# Reading antibody mutations against a thioredoxin domain-containing protein

## The starting design

The binder is an antibody Fv with heavy (HC) and light (LC) chains, and its target is a thioredoxin domain-containing protein from Pseudomonadota.

Target: MLAAALCSAALLAACSHHDAPWQLTDVSGHLPDLDFTLTGDDGKPVTGDAFRGDTTLVYFGYTHCPDVCPETMARLMQVLGKLGPDAQRVRILFVTVDPARDTPQALHDYVGAFDAQHARGLTGSDAQIKGLAQRYRVAYQMEKRDPNGNYDVTHSSAVYIFDAQGHARLLATDQNTPDQIAQDLRRIIEVRS

Starting design: VH: QVQLVQSGPEVKKPGASVKVSCKASGYTFTDYVISWVRQAPGQGLEWLGWISPDDGVPNYAQKFQGRVTMTTDTSTSTASMELRSLRSDDTAVYYCARDPSGYYDYDDPDDDDDEFPWGQGTLVTVSS VL: DIQMTQSPVSLSASVGDRVTITCRASQSILGYYNWYQQKPGRAPKLLIYYNGKFHTGGPSRFSGRGSETEFSLTISSLQPEDFATYYCQQSLTLPDTFGQGTKLEIK

Predicted complex (target, then binder):
């Protein structure tokens, strides 16, 4: 009786994994594959192909962002903690929308303060950043400069999630809890083979 | 001034193809995605797809996959959309539009009310 | 595909009125929505981009407001040129999808 009950529970769990709705916003088949040419925070060119084989989280932000960007990065660090060993299969790409101020070194220092192992800063020319943002429907707009030349950049806050083959799968925002994000990432990681 | 100027109206029989062109001016053509949208008489708006002039890569609505081809010619700043195997329910005004996504410098004095215009529209009539 | 359900289908109002048009998405669109104005025989015109988060240069009397699935366009004081058909659009995922439209007529 106990053995039969355990077998039945295992079968139900396996079926529900395939059929369960996503906690995050499902964009599978509705956004382009991960593809770009940018400059890494080590100053070297990097392409989207470098991240095939891993689950890749892409966030558009900038280092002078006062609170929403560090809050998002901190929330993603909580997600990595919840993933445990599965975090080894996750990469976080912090793509700047402010390449004028976000040098490779500035990005290196910024993302390294959160997680030097999983997070990587990406910059590039204005044209490269605009092209990537347009590819994923990301909007950004430089706000009016103050008398000292300082400015904020208004931008989209979603985190774009790509599977190991580079297919766009999910979006996360501040409306999604670290538990919801971790749960769905485990499902994406399990499908990679 | 940002402008999109489309080719003239077309009358086609079922089973034919139509190609609508859209010439852009007043901005750097490769900086913005061009979307294609249609509007049947007395109906709402329906998105067909988009194309990035930067890499020439289109993305089509699944409904039109296999029947539509979108291209760009950066030397003439022209986007084109071809719809094949036409049916009577393809009768519509076809619009090209500059996608509002992208970088926008707030201090630019050339900004005005219509930075993201649509083309004037191209009526395509499909009748037997 | 994300379905957009717009209400009301038509609305009568007077110059100076405050008007609200509502749109509902079949799933969360995370604020990735736009509003367009279309006059008869004319192409649509963008009024609100990305929930009004980004400056479009349009008249300040138009404002967007909403949550992940429900959002609205408000015109704070109608002008004679505002009588038109209004469409909401989601731009989160491909294909872009539009609401059915709301015809705003003079009373």
């Amino acid at each position: 009786m106990l053995a039969a009950a355990l077998c039945s529970a295992a079968l139900l769990a396996a079926c529900s994994h395939h059929d369960a709705p996503w906690q995050l916003t499902d964009v599978s088949g509705h956004l382009p594959d991960l593809d770009f040419t940018l400059t890494g925070d080590d100053g070297k060119p990097v392409t989207g192909d470098a991240f095939r084989g891993d689950t890749t989280l892409v966030y558009f932000g900038y280092t002078h962002c006062p609170d929403v960007c560090p809050e998002t990065m901190a929330r993603l660090m909580q997600v990595l903690g919840k993933l445990g060993p599965d975090a080894q299969r996750v990469r976080i790409l912090f793509v700047t929308v402010d390449p004028a101020r976000d040098t490779p070194q500035a990005l290196h220092d910024y993302v390294g303060a959160f997680d030097a192992q999983h997070a990587r800063g990406l910059t590039g020319s204005d044209a490269q950043i605009k092209g990537l943002a347009q590819r994923y429907r990301v909007a950004y707009q430089m706000e009016k400069r103050d008398p000292n030349g300082n400015y904020d950049v208004t931008h989209s806050s979603a985190v774009y999630i790509f599977d190991a083959q580079g297919h766009a799968r999910l979006l996360a925002t501040d409306q999604n809890t670290p538990d919801q994000i971790a749960q769905d990432l485990r499902r994406i990681i399990e499908v990679r083979s | 001034q940002v402008q999109l100027v489309q080719s003239g109206p077309e009358v086609k029989k079922p089973g034919a193809s139509v190609k609508v062109s859209c010439k852009a001016s007043g901005y750097t053509f490769t900086d913005y995605v061009i979307s294609w949208v249609r509007q049947a008489p007395g109906q709402g708006l329906e998105w067909l797809g988009w194309i990035s002039p930067d890499d020439g890569v289109p993305n089509y609505a699944q409904k039109f996959q296999g029947r539509v081809t979108m291209t760009t010619d950066t030397s003439t700043s022209t986007a084109s959309m071809e719809l094949r195997s036409l049916r009577s329910d393809d009768t519509a005004v076809y619009y090209c539009a500059r996608d509002p996504s992208g970088y926008y410098d707030y201090d630019d004095p050339d900004d005005d009310d219509d930075e993201f215009p649509w083309g004037q529209g191209t009526l395509v009539t499909v009748s037997s | 595909d994300i379905q957009m359900t717009q209400s009301p289908v038509s609305l009568s109002a007077s110059v100076g009125d405050r008007v609200t048009i509502t749109c509902r998405a079949s799933q969360s669109i995370l604020g990735y929505y736009n509003w367009y104005q279309q006059k008869p025989g004319r192409a649509p015109k963008l009024l609100i981009y990305y929930n009004g988060k980004f400056h479009t240069g349009g008249p300040s009397r138009f404002s967007g407001r909403g949550s992940e699935t429900e959002f609205s366009l408000t015109i704070s004081s109608l002008q004679p040129e505002d009588f038109a058909t209004y469409y909401c659009q989601q731009s989160l995922t491909l294909p872009d999808t539009f609401g059915q439209g709301t015809k705003l007529e003079i009373k």

All structures and effects here come from computation, not experiment. Numbering is sequential along each chain, and residues without HC or LC belong to the target.

CDR-H3 lies along the strand from Tyr140 to Met142 and reaches Arg145. CDR-L2 covers Ala139, Thr154 and His155, while CDR-L3 meets the loop around His30. HC Asp99 and LC Asp96 form salt bridges with Arg137. Each mutant is compared with the baseline, the best design so far.

## HC tyrosine 104 to isoleucine, LC serine 91 to threonine, LC threonine 93 to leucine

Problem: Would these mutations make the binder better?

Solution: Probably, yes; this mutant becomes the baseline. In CDR-H3, HC Ile104 still rests against Gln141, but its backbone pairs with Tyr140 instead of Met142. In CDR-L3, LC Thr91 makes a backbone hydrogen bond to Arg137, which serine only grazed, and LC Leu93 offers Val27 and His30 a greasier surface. LC Lys53 also gains a salt bridge with Glu143. No single mutation can be credited.

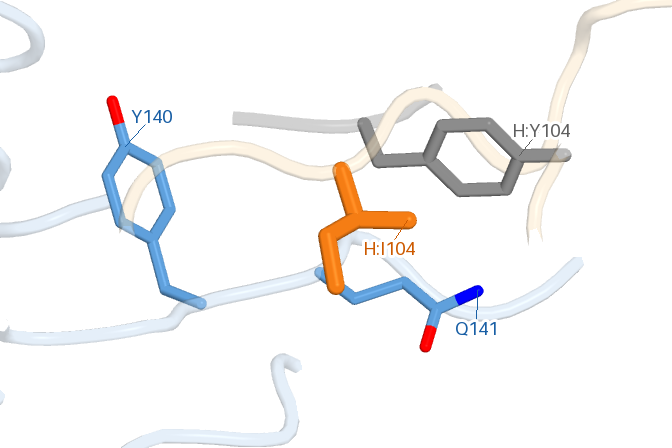
HC tyrosine 104 to isoleucine beside Tyr140 and Gln141, with the old side chain gray, the new one orange and target residues blue. Dashes in these pictures mark polar contacts in a single prediction; the text follows the consensus of the predictions, so the two can differ.

## HC glycine 102 to alanine, HC tyrosine 103 to phenylalanine, LC leucine 92 to arginine

Problem: Is this mutant a weaker or stronger partner for the target?

Solution: Weaker, the prediction suggests. HC Ala102 and HC Phe103 both add contacts, but LC Arg92 loosens the hold leucine had on Leu171, and the Glu143 salt bridge disappears. These losses may outweigh the gains.

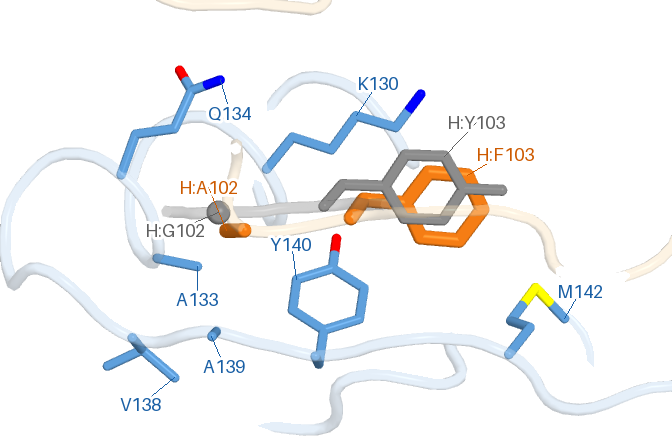
HC glycine 102 to alanine and tyrosine 103 to phenylalanine near Lys130, Gln134, Tyr140 and Met142.

## HC tryptophan 50 to threonine, LC leucine 93 to asparagine, LC aspartate 96 to threonine

Problem: Is binding preserved, improved, or reduced following these mutations?

Solution: Reduced, as modelled. HC Trp50 in CDR-H2 covers Gln134, Arg135 and Arg137, whereas the small threonine makes no lasting contact. LC Thr96 gives up the Arg137 salt bridge, and LC Asn93 loses Val27. Stripping both aromatic cover and a countercharge from Arg137 is a plausible cause.

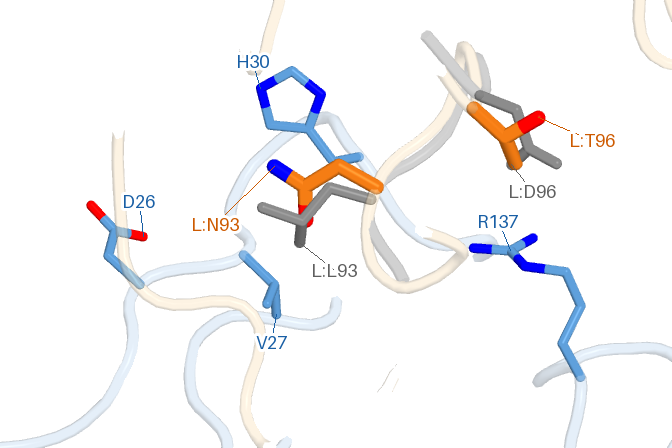
LC leucine 93 to asparagine and aspartate 96 to threonine near Val27, His30 and Arg137.

## HC isoleucine 104 to tyrosine, LC threonine 91 to aspartate, LC leucine 93 to isoleucine

Problem: Will these mutations let the binder engage the target more strongly?

Solution: No, less strongly, by prediction. HC Tyr104 adds backbone pairing with Met142 and LC Asp91 bridges to Arg137, but LC Ile93 loses Val27, and hydrogen bonds to Gln134 and Asp26 vanish. Arg137 already has an acidic partner, so another may not repay the cost of shedding water.

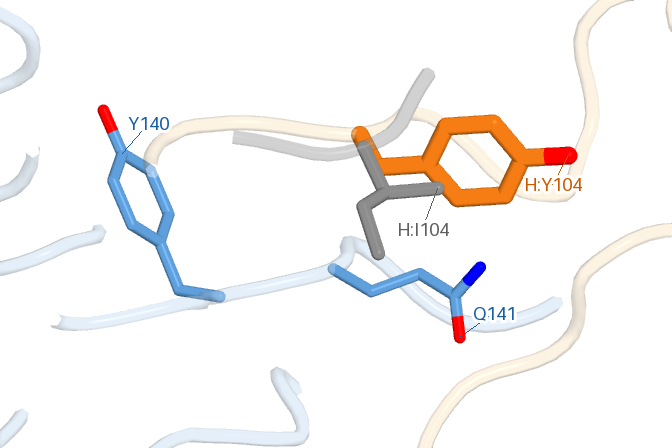
HC isoleucine 104 to tyrosine beside Tyr140 and Gln141.

## HC tyrosine 106 to arginine, LC asparagine 51 to methionine, LC leucine 92 to tyrosine

Problem: Would these mutations make the binder better?

Solution: Probably not; it looks worse. HC Tyr106 in CDR-H3 spans Gln141 to Lys144, while arginine here keeps only Met142. LC Met51 in CDR-L2 leaves Ala139, and LC Tyr92 stays on Leu171. LC Thr91 also loses its bond to Arg137, so the blame cannot be pinned on one position.

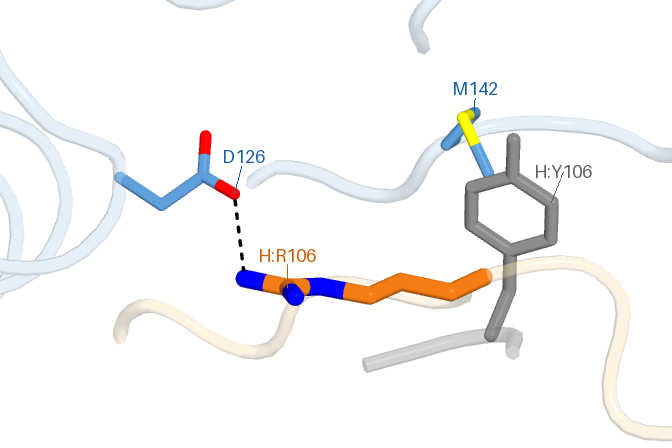
HC tyrosine 106 to arginine, with Asp126 and Met142 drawn and the old binder overlaid on the new pose.

## HC glycine 102 to leucine, LC threonine 91 to glutamate, LC leucine 93 to threonine

Problem: Is this mutant a weaker or stronger partner?

Solution: Weaker, it appears from the model. HC Leu102 leans on Lys130 but loses the backbone pairing that glycine made with Tyr140, which may be costly. LC Glu91 trades its backbone bond to Arg137 for a salt bridge, and LC Thr93 keeps Val27 and His30. Again, extra acid near Arg137 accompanies a decline.

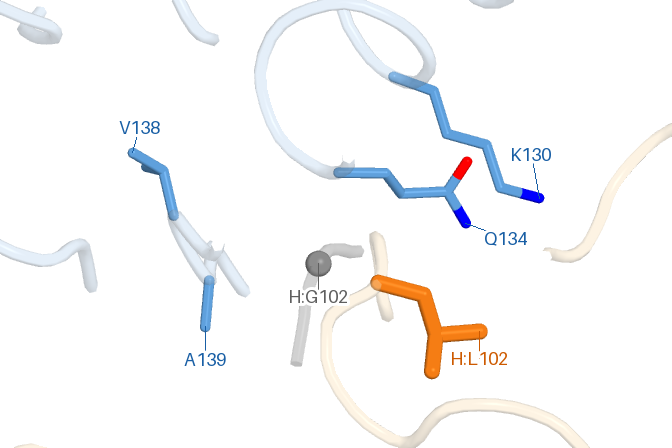
HC glycine 102 to leucine near Lys130, Gln134, Val138 and Ala139.

## HC tyrosine 106 to glutamine, LC serine 28 to arginine, LC leucine 92 to arginine

Problem: Is binding preserved, improved, or reduced following these mutations?

Solution: Predicted to be preserved, and the baseline stays. HC Gln106 only skims the stretch tyrosine covered. LC Arg28 in CDR-L1 remains marginal to Thr25, and LC Arg92 keeps Leu171 this time. New backbone bonds from CDR-H3 to Val138 and Gln141 may offset the lost ring.

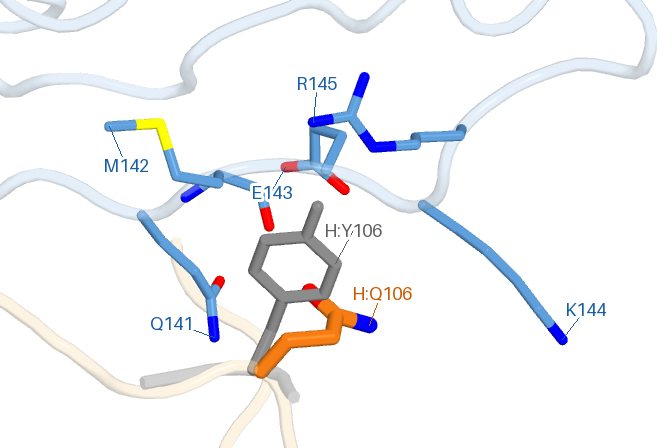
HC tyrosine 106 to glutamine along Gln141 to Arg145.

## LC lysine 53 to tyrosine

Problem: Will this mutation let the binder engage the target more strongly?

Solution: Yes, more strongly, by prediction, and it joins the baseline. In CDR-L2, lysine touches Thr154 and bridges to Glu143. Tyrosine gives up that bridge but lies against Thr154 and His155 and hydrogen bonds to the His155 backbone. A rigid ring with a polar tip seems to suit this strand better than a flexible charge.

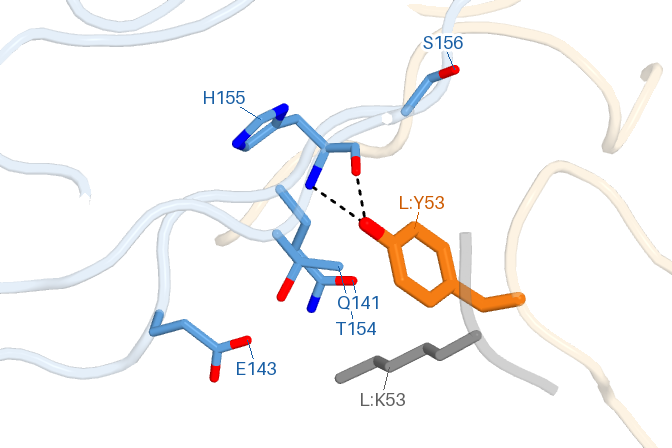
LC lysine 53 to tyrosine near Glu143, Thr154 and His155.

## HC tyrosine 103 to threonine

Problem: Would this mutation make the binder better?

Solution: Probably not; it looks worse. The CDR-H3 tyrosine lies against Lys130 and Tyr140, which threonine hardly reaches, and other HC contacts with Gln134 also go. The position probably needs a large side chain to span the gap between helix and strand.

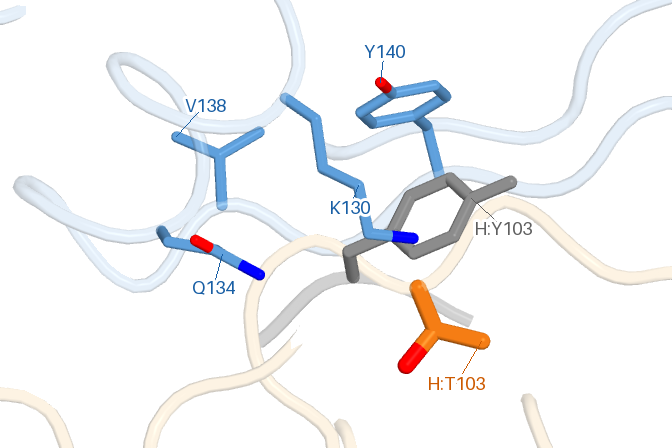
HC tyrosine 103 to threonine near Lys130 and Tyr140.

## HC glycine 102 to tyrosine

Problem: Is this mutant a weaker or stronger partner?

Solution: Apparently neither, in the model, so glycine stays. Where glycine only brushes the target, HC Tyr102 sits against Gln134 and Arg137 to Ala139, hydrogen bonds to Arg137 and pairs with the Tyr140 backbone. HC Asp31 loses a bond to Gln134, but the contacts do not really explain the level result.

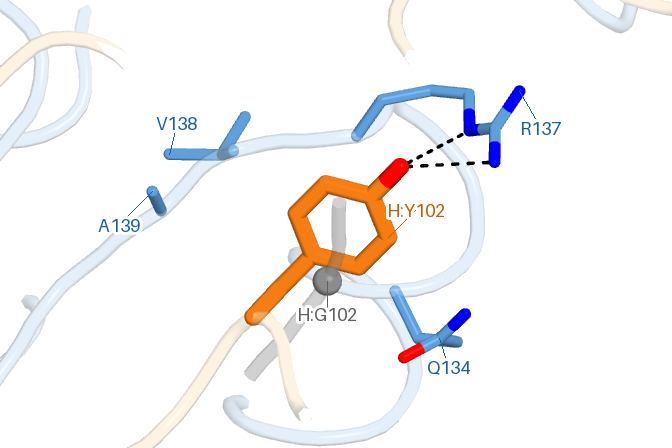
HC glycine 102 to tyrosine near Gln134, Arg137, Val138 and Ala139.

## HC glycine 102 to tyrosine, HC tyrosine 106 to arginine, LC leucine 94 to phenylalanine

Problem: Is binding preserved, improved, or reduced following these mutations?

Solution: Improved, as computed, and all three enter the baseline. HC Tyr102 repeats the contacts it made alone. HC Arg106 now runs along Gln141 to Glu143, hydrogen bonding to Gln141, Met142 and Lys144. In CDR-L3, LC Phe94 keeps leucine's hold on His30 and Pro32, and its broader ring adds Leu31 and Arg137. Since HC Tyr102 alone is neutral, the gain probably needs at least one of the others.

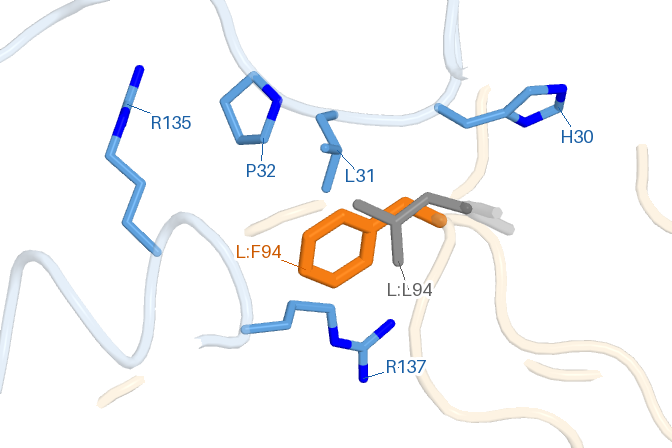
LC leucine 94 to phenylalanine near His30, Leu31, Pro32 and Arg137.

## HC aspartate 107 to glutamate

Problem: Will this mutation let the binder engage the target more strongly?

Solution: No, less strongly, the model suggests. This CDR-H3 position still touches Lys144 and bonds to the Arg145 backbone, but its salt bridge with Arg145 is gone. The longer side chain probably misplaces the same charge.

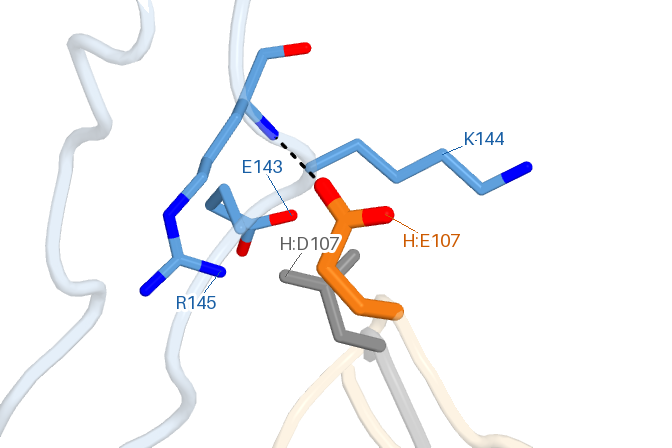
HC aspartate 107 to glutamate near Lys144 and Arg145.

## LC tyrosine 53 to arginine, LC phenylalanine 54 to arginine, LC leucine 92 to phenylalanine

Problem: Would these mutations make the binder better?

Solution: Probably not; it looks unchanged, and the baseline stays. LC Arg53 abandons Thr154 to Ser156 for a hydrogen bond to Gln141, and LC Arg54 lets go of Ala139 to Gln141. LC Phe92 settles on Leu171, which leucine now only grazes. That may compensate, though the contacts leave it unclear why losing both rings costs so little.

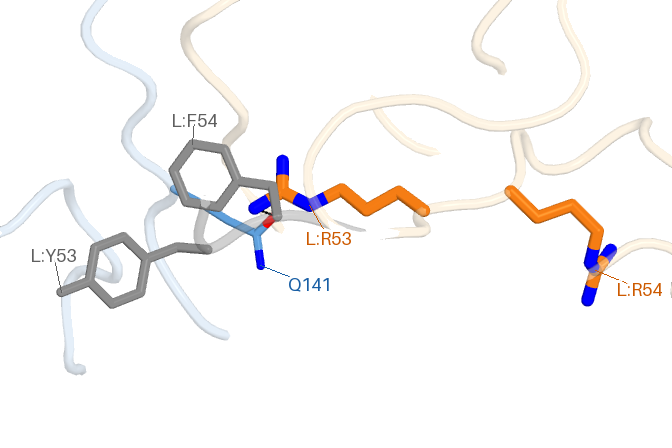
LC tyrosine 53 to arginine and phenylalanine 54 to arginine near Gln141, with the old binder overlaid on the new pose.

## HC aspartate 105 to leucine, HC aspartate 107 to glutamate, LC phenylalanine 54 to threonine

Problem: Is this mutant a weaker or stronger partner?

Solution: Weaker, by prediction. The binder sits differently, with HC Leu105 on Tyr140 where aspartate met Met142. HC Glu107 again lacks the Arg145 salt bridge, and LC Thr54 falls out of contact. Neighboring CDR-H3 contacts loosen too. The glutamate, unfavorable alone, probably contributes.

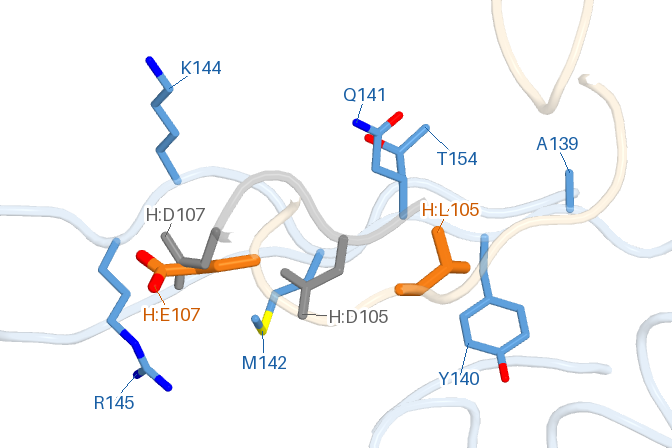
HC aspartate 105 to leucine and aspartate 107 to glutamate near Tyr140, Met142 and Arg145.

## What this target wants from a binder

The best design is the last baseline, predicted to be far better than the start, with a confidently modelled interface. It carries HC Tyr102, Ile104 and Arg106, and LC Tyr53, Thr91, Leu93 and Phe94.

Final design: VH: QVQLVQSGPEVKKPGASVKVSCKASGYTFTDYVISWVRQAPGQGLEWLGWISPDDGVPNYAQKFQGRVTMTTDTSTSTASMELRSLRSDDTAVYYCARDPSYYIDRDDPDDDDDEFPWGQGTLVTVSS VL: DIQMTQSPVSLSASVGDRVTITCRASQSILGYYNWYQQKPGRAPKLLIYYNGYFHTGGPSRFSGRGSETEFSLTISSLQPEDFATYYCQQTLLFPDTFGQGTKLEIK

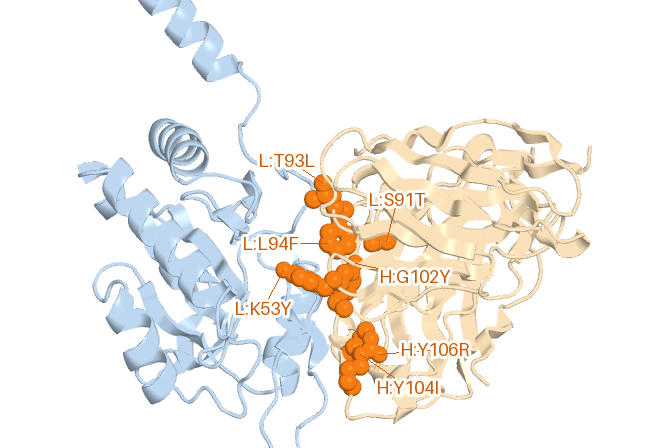
The whole final complex, with the target pale blue, the binder pale orange and side chains that differ from the start as orange spheres.

The predictions favor a CDR-H3 whose backbone pairs with Tyr140 and Met142. Single mutations give the firmest guidance: a large ring at HC 103 against Lys130 and Tyr140, aspartate at HC 107 for Arg145, and tyrosine over lysine at LC 53 beside His155.

With less certainty, they favor surrounding Arg137 with HC Trp50, LC Phe94 and the charge of LC Asp96, and placing leucine at LC 93 against Val27 and His30. HC Tyr102 and HC Arg106 are favored only as part of a combination.

They argue against shrinking HC 103 or lengthening the acid at HC 107 and, more tentatively, against adding an acid at LC 91 or stripping Arg137 of its partners.